Side-chain substitutions in a nanobody against a DUF7674 domain-containing protein

Arg55 is the most distinctive residue of this site: a positively charged side chain beside the aromatic Phe54, on a surface where Phe100, Phe103 and Leu104 form a second, greasy patch. The target is a DUF7674 domain-containing protein from Cytophagales, and the binder is a nanobody. Between the two patches lie polar and charged features, among them His52, Lys53, Glu99 and the exposed backbone of Ala96. All structures and binding effects here are presumably sensible estimates from a structure prediction model; none is a measurement.

Target sequence: MKNEISRNELLNILANRIPEARREFMRMPDQLSVAAILNKLFDITASLISQHKFRVVKRCLLVAEDLLKEGDHDIRTSLKTVYMYRLATLLYKRDAQSEFVHFLLPIGLRTEFHRNTYPDE

Starting nanobody sequence: QVQLVESGGALVQPGGSLRLSCAASGFTVRDEILRWYRQAPGKEREWVAGMLAYTDVTSYEDSVKGRFTISRDDARNTVYLQMNSLKPEDTAVYYCNVERDPDYWGQGTQVTVSS

Predicted starting complex, target first:
Amino acid sequence: MKNEISRNELLNILANRIPEARREFMRMPDQLSVAAILNKLFDITASLISQHKFRVVKRCLLVAEDLLKEGDHDIRTSLKTVYMYRLATLLYKRDAQSEFVHFLLPIGLRTEFHRNTYPDE
Amino acid sequence: QVQLVESGGALVQPGGSLRLSCAASGFTVRDEILRWYRQAPGKEREWVAGMLAYTDVTSYEDSVKGRFTISRDDARNTVYLQMNSLKPEDTAVYYCNVERDPDYWGQGTQVTVSS
């Protein structure tokens, strides 16, 4: 049996991997849906981008990458349909902030970004 | 004791050039996310340019692209902002910044672009 990350582990993983956002994740109820938790991760990521806190943005992207690779089906699906969809929408503008984030994207997230931005390419 | 000290601000004519320096002490600039901000009278402080840690990747606010260049000298532990083709709207106090929690800030250096 493949050792996949489950919904029940998700908040603890996020809080531990992104210490700067620990309080935000610890305020969330444990029984929230994966989609709700990943929407929060996106909101935190977007806020950090607007604040030019790219050291922390990289931590957010790295944990999202690990969730894409090692999450269960619900996590992997929500990562693509919630987190990456919203991230691709935010980065479509190709402004100064989005250029840094494009450079910071891990390989798996970069692939998903291209699917969301250039679906016919 | 962390310190950032900016210098090089001056009065210059439109079209002129300036090089701002930011001397850092208490940490090494090579491993940091380096930024320049500016604040014009009566306006909010705005991001101007940045350089990512561990790389030479840079980015610029649209209004300064092609005119301003951020760089660093690791041996002197110093960050630079080369400012070319200066315009009156570039008049501001320029601040050096390092991304931390909270950020490290310098005290600023005044750049005035006027006929």
């Amino acid at each position: 049996m493949k050792n996949e990350i489950s919904r029940n582990e998700l908040l603890n993983i996020l809080a531990n991997r992104i210490p700067e956002a620990r309080r935000e994740f610890m305020r969330m109820p444990d029984q929230l849906s994966v989609a709700a938790i990943l929407n929060k991760l996106f909101d935190i990521t977007a806020s950090l981008i607007s604040q030019h806190k790219f050291r922390v943005v990289k931590r957010c992207l790295l944990v999202a990458e690990d969730l894409l690779k090692e999450g269960d089906h619900d996590i992997r699906t929500s990562l693509k349909t919630v987190y990456m969809y919203r991230l691709a929408t935010l980065l479509y503008k190709r402004d100064a902030q989005s250029e840094f984030v494009h450079f910071l994207l891990p390989i798996g997230l970069r692939t998903e970004f291209h699917r969301n931005t250039y679906p016919d390419e | 004791q962390v310190q950032l000290v900016e210098s090089g601000g001056a009065l210059v004519q439109p079209g002129g050039s300036l090089r701002l320096s930011c001397a850092a002490s208490g940490f090494t600039v090579r491993d940091e996310i380096l930024r320049w901000y500016r604040q014009a009278p009566g306006k909010e402080r705005e991001w101007v340019a940045g350089m990512l840690a561990y790389t030479d990747v840079t980015s610029y606010e649209d209004s300064v692209k092609g005119r301003f260049t951020i760089s660093r000298d690791d041996a002197r532990n110093t960050v630079y902002l080369q400012m070319n083709s200066l315009k009156p709207e570039d008049t501001a106090v320029y601040y050096c910044n390092v991304e931390r929690d909270p950020d490290y800030w310098g005290q600023g250096t005044q750049v005035t672009v006027s006929s």

Residues are numbered sequentially along each chain, so nanobody positions do not follow antibody numbering schemes. In the starting design, CDR1 and CDR3 address the Arg55 side of the site: Asp31, Glu32, Ile33 and the binder's Glu99 all contact Arg55. CDR2 covers the greasy patch through Leu52, Thr55 and Val57, while Ser59 reaches the backbone of Ala96. Each variant below is compared with the running best, which at first is this starting design.

The first variant carries I33E, in CDR1, and scores above the running best. Ile33 packs against Phe54 and Arg55; Glu33 keeps only the contact with Arg55. Elsewhere, the binder's Ser59 and Lys65 both engage the target's Glu99, and the binder's Glu99 bonds to the backbone of Val56. A likely reason for the gain is charge, since an acid suits the neighborhood of Arg55 better than a neutral side chain. I33E is carried forward.

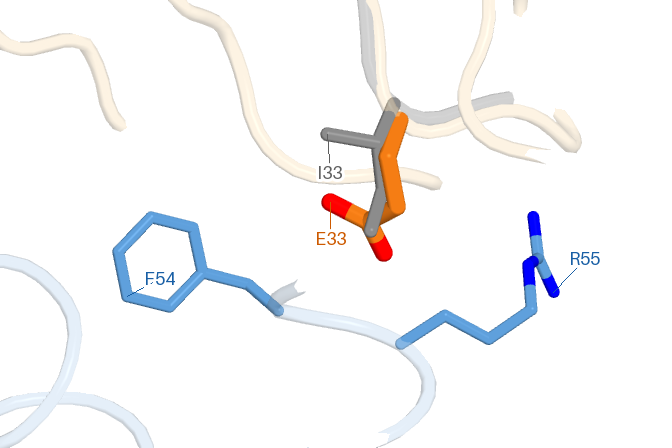
Close-up of I33E, with the old side chain in gray, the new one in orange and the target's Phe54 and Arg55 in blue. Only one of the repeated predictions is pictured each time, with dashes for its possible hydrogen bonds; only those that persist from model to model count as bonds in the text.

R100K, in CDR3, leaves computed binding essentially unchanged. Both the arginine and the lysine place a positive charge near the target's Arg55, a mildly unfavorable pairing that the substitution does not relieve. Like charge replaces like charge, which probably explains the flat result. The running best stays as it is, with Arg100.

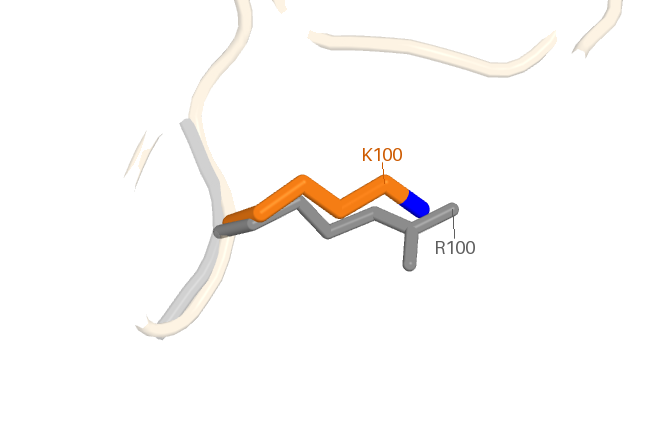
Close-up of R100K, where no target residue is close enough to be drawn.

V57P/R100K repeats that lysine and adds a CDR2 substitution; the pair is predicted to bind worse than the running best. Val57 packs on Phe100 and Phe103, and so does Pro57, so the listed contacts do not explain the loss. Because R100K alone is neutral, suspicion falls on V57P, perhaps through the rigidity of proline. Neither substitution is kept.

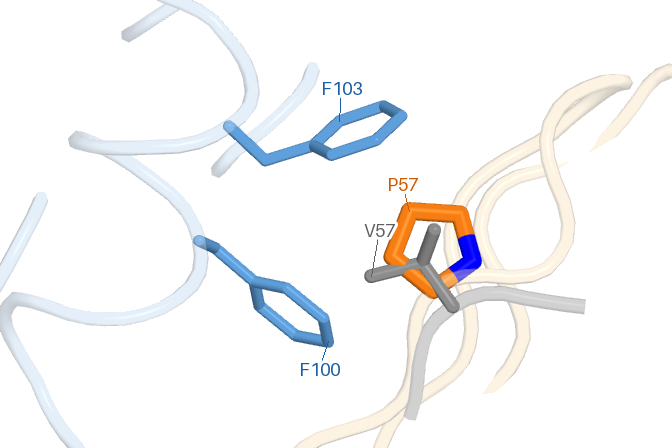
Close-up of V57P beside the target's Phe100 and Phe103.

R35H/R100K pairs the same lysine with a CDR1 substitution, and it is predicted to bind more tightly than the running best. Arg35 packs on His52 and hydrogen-bonds to its backbone; His35 instead rests against Phe54. Lys100 now has only a faint contact with Arg55, and the binder's Glu99 gives up its bond to the Val56 backbone. With R100K neutral by itself, R35H probably supplies most of the gain, plausibly because a smaller, aromatic side chain suits Phe54. Both substitutions are carried forward.

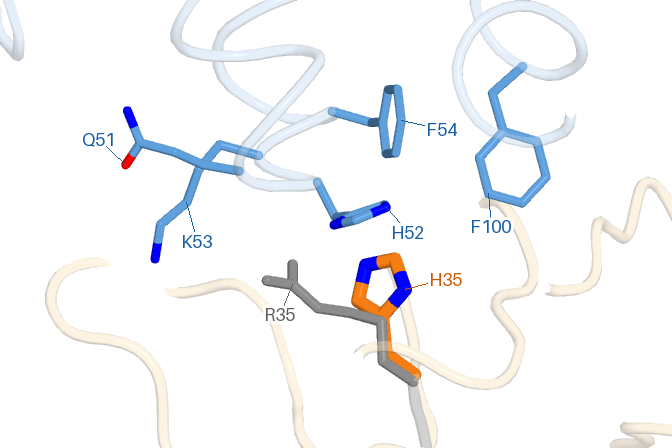
Close-up of R35H with the target's Gln51, His52, Lys53, Phe54 and Phe100.

H35L/M51Y changes CDR1 and CDR2 together and is predicted to destabilize the complex severely. In the running best, His35 lies against Phe54 and Met51 makes only marginal contact with Phe100. The model offers no reliable placement for the variant, so its new contacts cannot be read. Leucine lacks the polarity and aromaticity of histidine, and tyrosine is bulkier than methionine, but the pair cannot show which matters. The running best is unchanged.

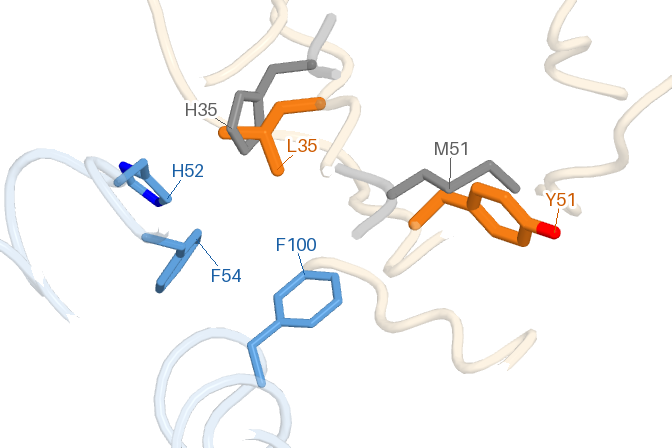
Close-up of H35L and M51Y with the target's His52, Phe54 and Phe100.

With A53P, in CDR2, computed binding goes up. Neither Ala53 nor Pro53 has a steady contact with the target, so any benefit must be indirect. The visible change is a handover: Glu33 now packs on Phe54 and hydrogen-bonds to the backbone of Phe54 and Arg55, roles previously held by the binder's Glu99. Why a proline at position 53 favors this is not evident from the contacts. A53P joins the running best.

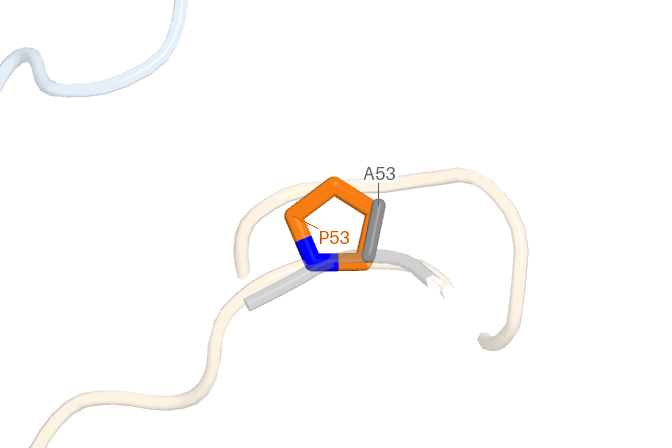
Close-up of A53P, where no target residue is close enough to be drawn.

S59G/D101S, in CDR2 and CDR3, scores far below the running best. Ser59 hydrogen-bonds to the Ala96 backbone and to the target's Glu99, and packs on Ala96 and Phe100; glycine has no side chain to do any of this. Asp101 sits near the like-charged Glu20 of the target, so replacing it with serine removes a repulsion. That makes the loss of Ser59 the likelier culprit, though the pair does not prove it, and the variant has no dependable modelled pose. Both substitutions are dropped.

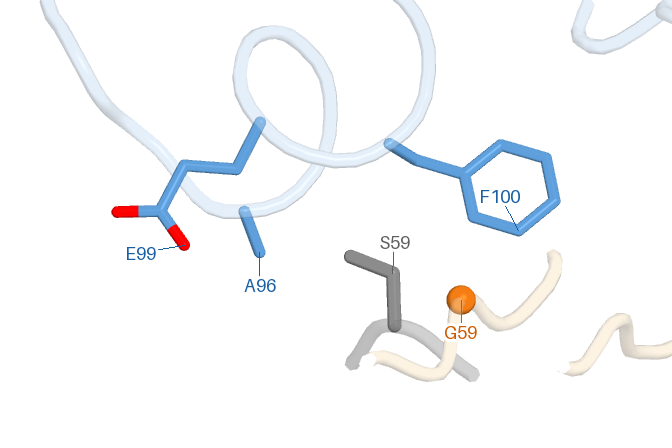
Close-up of S59G with the target's Ala96, Glu99 and Phe100.

H35Y/V57L is also predicted to bind much more weakly than the running best. His35 now hydrogen-bonds to the backbone of His52, while Val57 lies on Phe100 and Phe103. Tyrosine is larger than histidine, and leucine larger than valine, so crowding at either place is possible. The prediction gives no clear pose to settle the matter, and the running best keeps His35 and Val57.

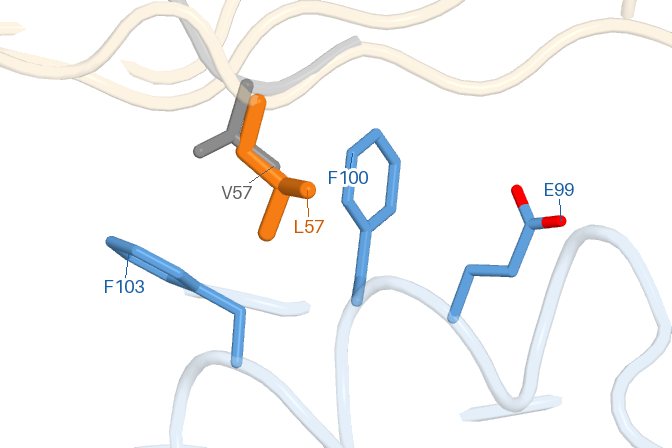
Close-up of V57L, laid onto the earlier design's pose, with the target's Glu99, Phe100 and Phe103.

S59V tests position 59 by itself, and the computed binding drops steeply. Valine could still offer a greasy surface to Ala96 and Phe100, but it cannot replace the serine's hydrogen bonds to the Ala96 backbone and the target's Glu99. Loss of that polarity is a reasonable explanation, although the variant's own interface is too uncertain to inspect. Ser59 remains.

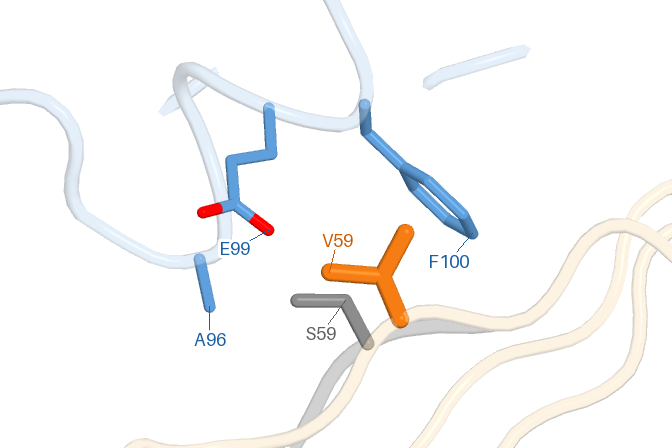
Close-up of S59V with the target's Ala96, Glu99 and Phe100.

D103Y, in CDR3, is predicted to destabilize the complex by a large margin. Asp103 forms a salt bridge with the target's Lys53, and tyrosine carries no negative charge with which to keep it. The lost charge pairing probably contributes, but the added bulk may too, and no trusted pose separates the two. The substitution is not kept.

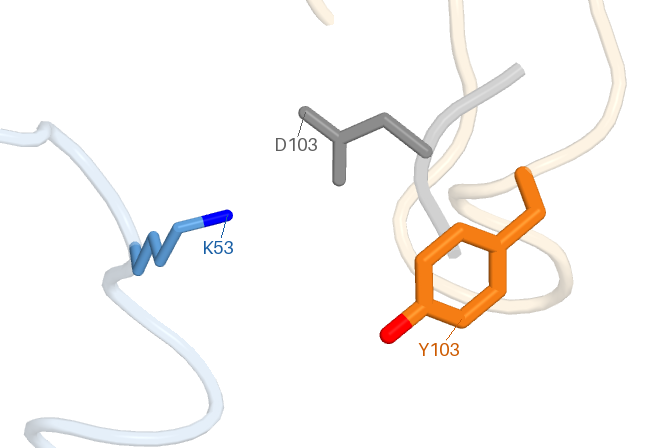
Close-up of D103Y beside the target's Lys53.

E33V/S59A, in CDR1 and CDR2, scores below the running best, a plain loss rather than a drastic one. Val33 loses the packing on Phe54 and the hydrogen bonds to the backbone of Phe54 and Arg55, touching Arg55 only lightly. Ala59 still packs on Ala96 and Phe100 but forms no hydrogen bonds. The binder's Glu99 recovers bonds to the Phe54 and Arg55 backbone, yet loses its salt bridges with Lys53 and Arg55, while His35 moves against Phe54. Lost polarity at both positions fits the result, but their shares cannot be separated. Glu33 and Ser59 stay.

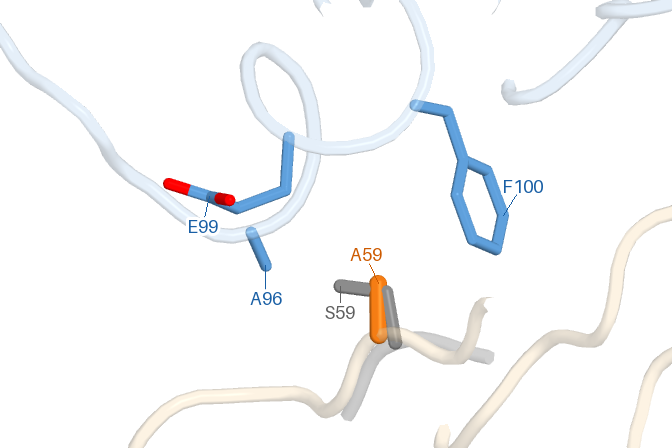
Close-up of S59A with the target's Ala96, Glu99 and Phe100.

S59Y is predicted to bind far worse than the running best. Unlike valine, tyrosine has a hydroxyl group, so polarity alone does not satisfy this position. Its much larger ring is the likely problem where serine sits close to Ala96 and Phe100. No confident arrangement emerges for the variant, and Ser59 is retained.

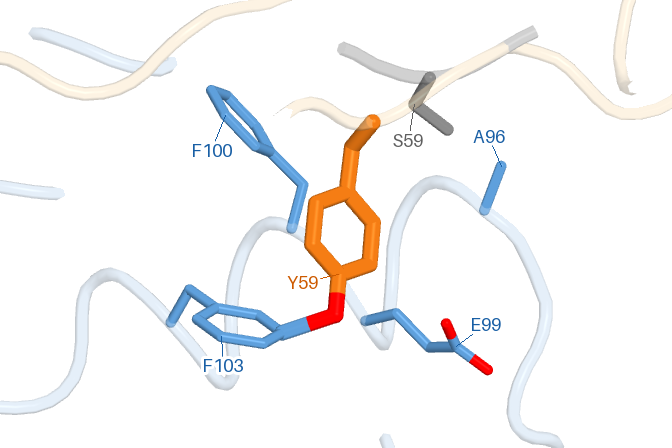
Close-up of S59Y with the target's Ala96, Glu99, Phe100 and Phe103.

V57I/S59H changes two CDR2 positions, and its score falls far below that of the running best. Isoleucine is only slightly larger than the valine that covers Phe100 and Phe103, whereas histidine is considerably larger than serine. Size at position 59 is therefore a plausible cause, in line with S59Y, but the pair leaves V57I unjudged. The modelled interface is again unreliable, and neither substitution is adopted.

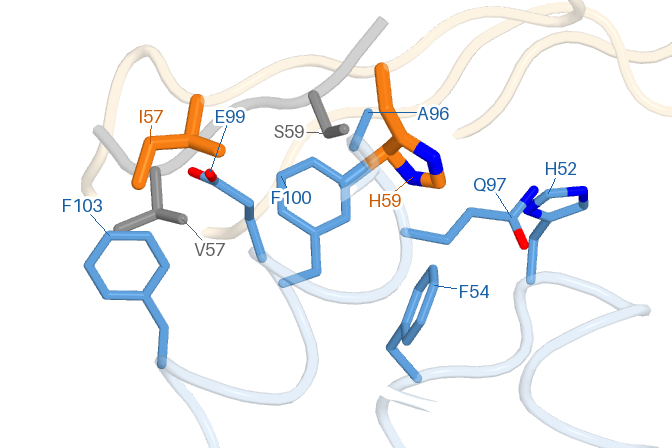
Close-up of V57I and S59H, with target residues including Ala96, Glu99, Phe100 and Phe103.

E99P, in CDR3, sends computed binding down sharply. The binder's Glu99 forms salt bridges with Lys53 and Arg55, packs on both, and bonds to Arg55 through its own backbone. Pro99 keeps only a slight contact with His52. Glu32 picks up a salt bridge with Arg55 and Asp101 moves away from Glu20, but Lys100 comes close to the like-charged Arg55. Losing an acid that faces two positive charges is the probable reason, and Glu99 stays.

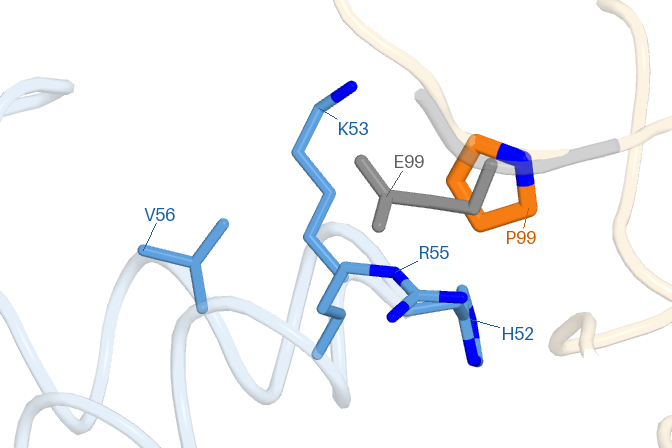
Close-up of E99P with the target's His52, Lys53, Arg55 and Val56.

L52F, in CDR2, is predicted to weaken binding greatly. Leu52 packs on Phe100, Phe103 and Leu104, and phenylalanine is just as greasy, so hydrophobicity alone does not secure this position. The ring's extra size is a likely obstacle, though the pose is too uncertain to confirm it. Leu52 is kept.

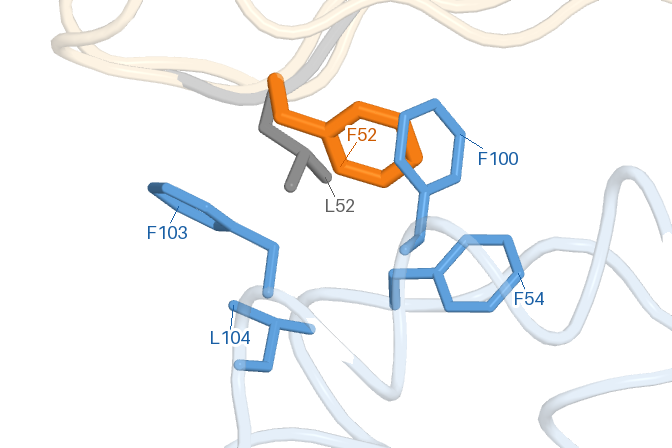
Close-up of L52F, laid onto the earlier design's pose, with the target's Phe54, Phe100, Phe103 and Leu104.

G50S/L52N also changes CDR2, and it is predicted to bind much worse than the running best. Gly50 makes only passing contact with Phe100, while Leu52 covers the greasy patch. Polar asparagine is poorly matched to Phe100, Phe103 and Leu104, which may account for much of the loss, but the contribution of G50S is unknown and the variant has no clear pose. The running best does not change.

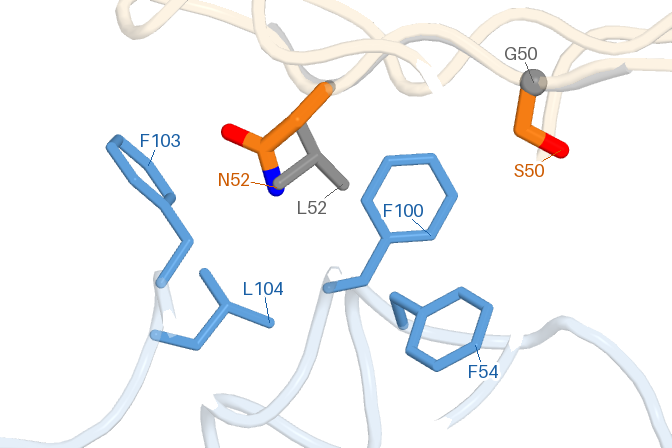
Close-up of G50S and L52N, laid onto the earlier design's pose, with the target's Phe54, Phe100, Phe103 and Leu104.

D103F returns to the CDR3 aspartate and scores far below the running best. Phenylalanine, like tyrosine, is large and uncharged, so it cannot maintain the salt bridge with Lys53. The two results agree that aromatic replacements are unsuitable here, without separating lost charge from added size. Asp103 stays.

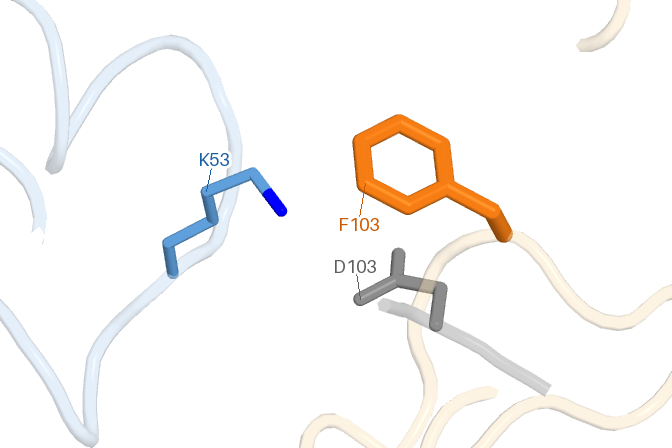
Close-up of D103F, laid onto the earlier design's pose, beside the target's Lys53.

The overall best design therefore carries I33E, R35H, A53P and R100K. It is predicted to bind far better than the starting design, with moderate confidence in its modelled interface.

Best design sequence: QVQLVESGGALVQPGGSLRLSCAASGFTVRDEELHWYRQAPGKEREWVAGMLPYTDVTSYEDSVKGRFTISRDDARNTVYLQMNSLKPEDTAVYYCNVEKDPDYWGQGTQVTVSS

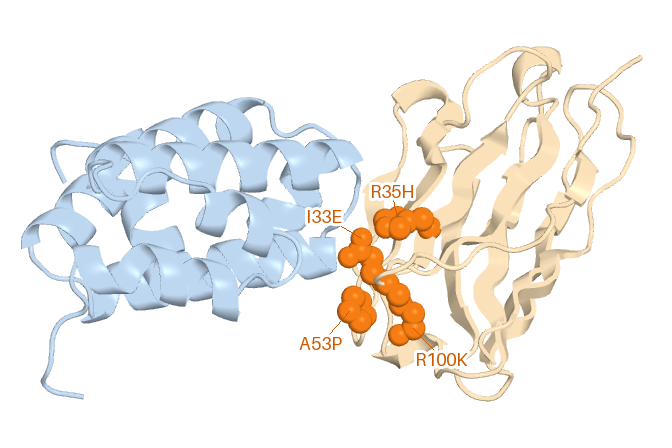
The whole complex, with the target in pale blue, the binder in pale orange and the side chains that differ from the start as orange spheres.

For this target, the predictions favor acids facing the positive patch. Glu33 reaches the Phe54 and Arg55 backbone, the binder's Glu99 pairs with Lys53 and Arg55, and Asp103 pairs with Lys53. Proline at 99 and aromatic residues at 103 are best avoided; valine at 33 looks unfavorable, but was tried only alongside S59A. Position 59 calls for a side chain both small and polar: valine and tyrosine each fail alone, and glycine, alanine and histidine fail in pairs. Against Phe100, Phe103 and Leu104, leucine at 52 is favored over phenylalanine, and probably over asparagine. Valine is the safest choice at 57, where proline looks harmful and the leucine and isoleucine results are clouded by their partners. Histidine at 35 appears better than arginine, with leucine and tyrosine doubtful for the same reason. Proline at 53 helps without steady contact, and position 100 tolerates either arginine or lysine.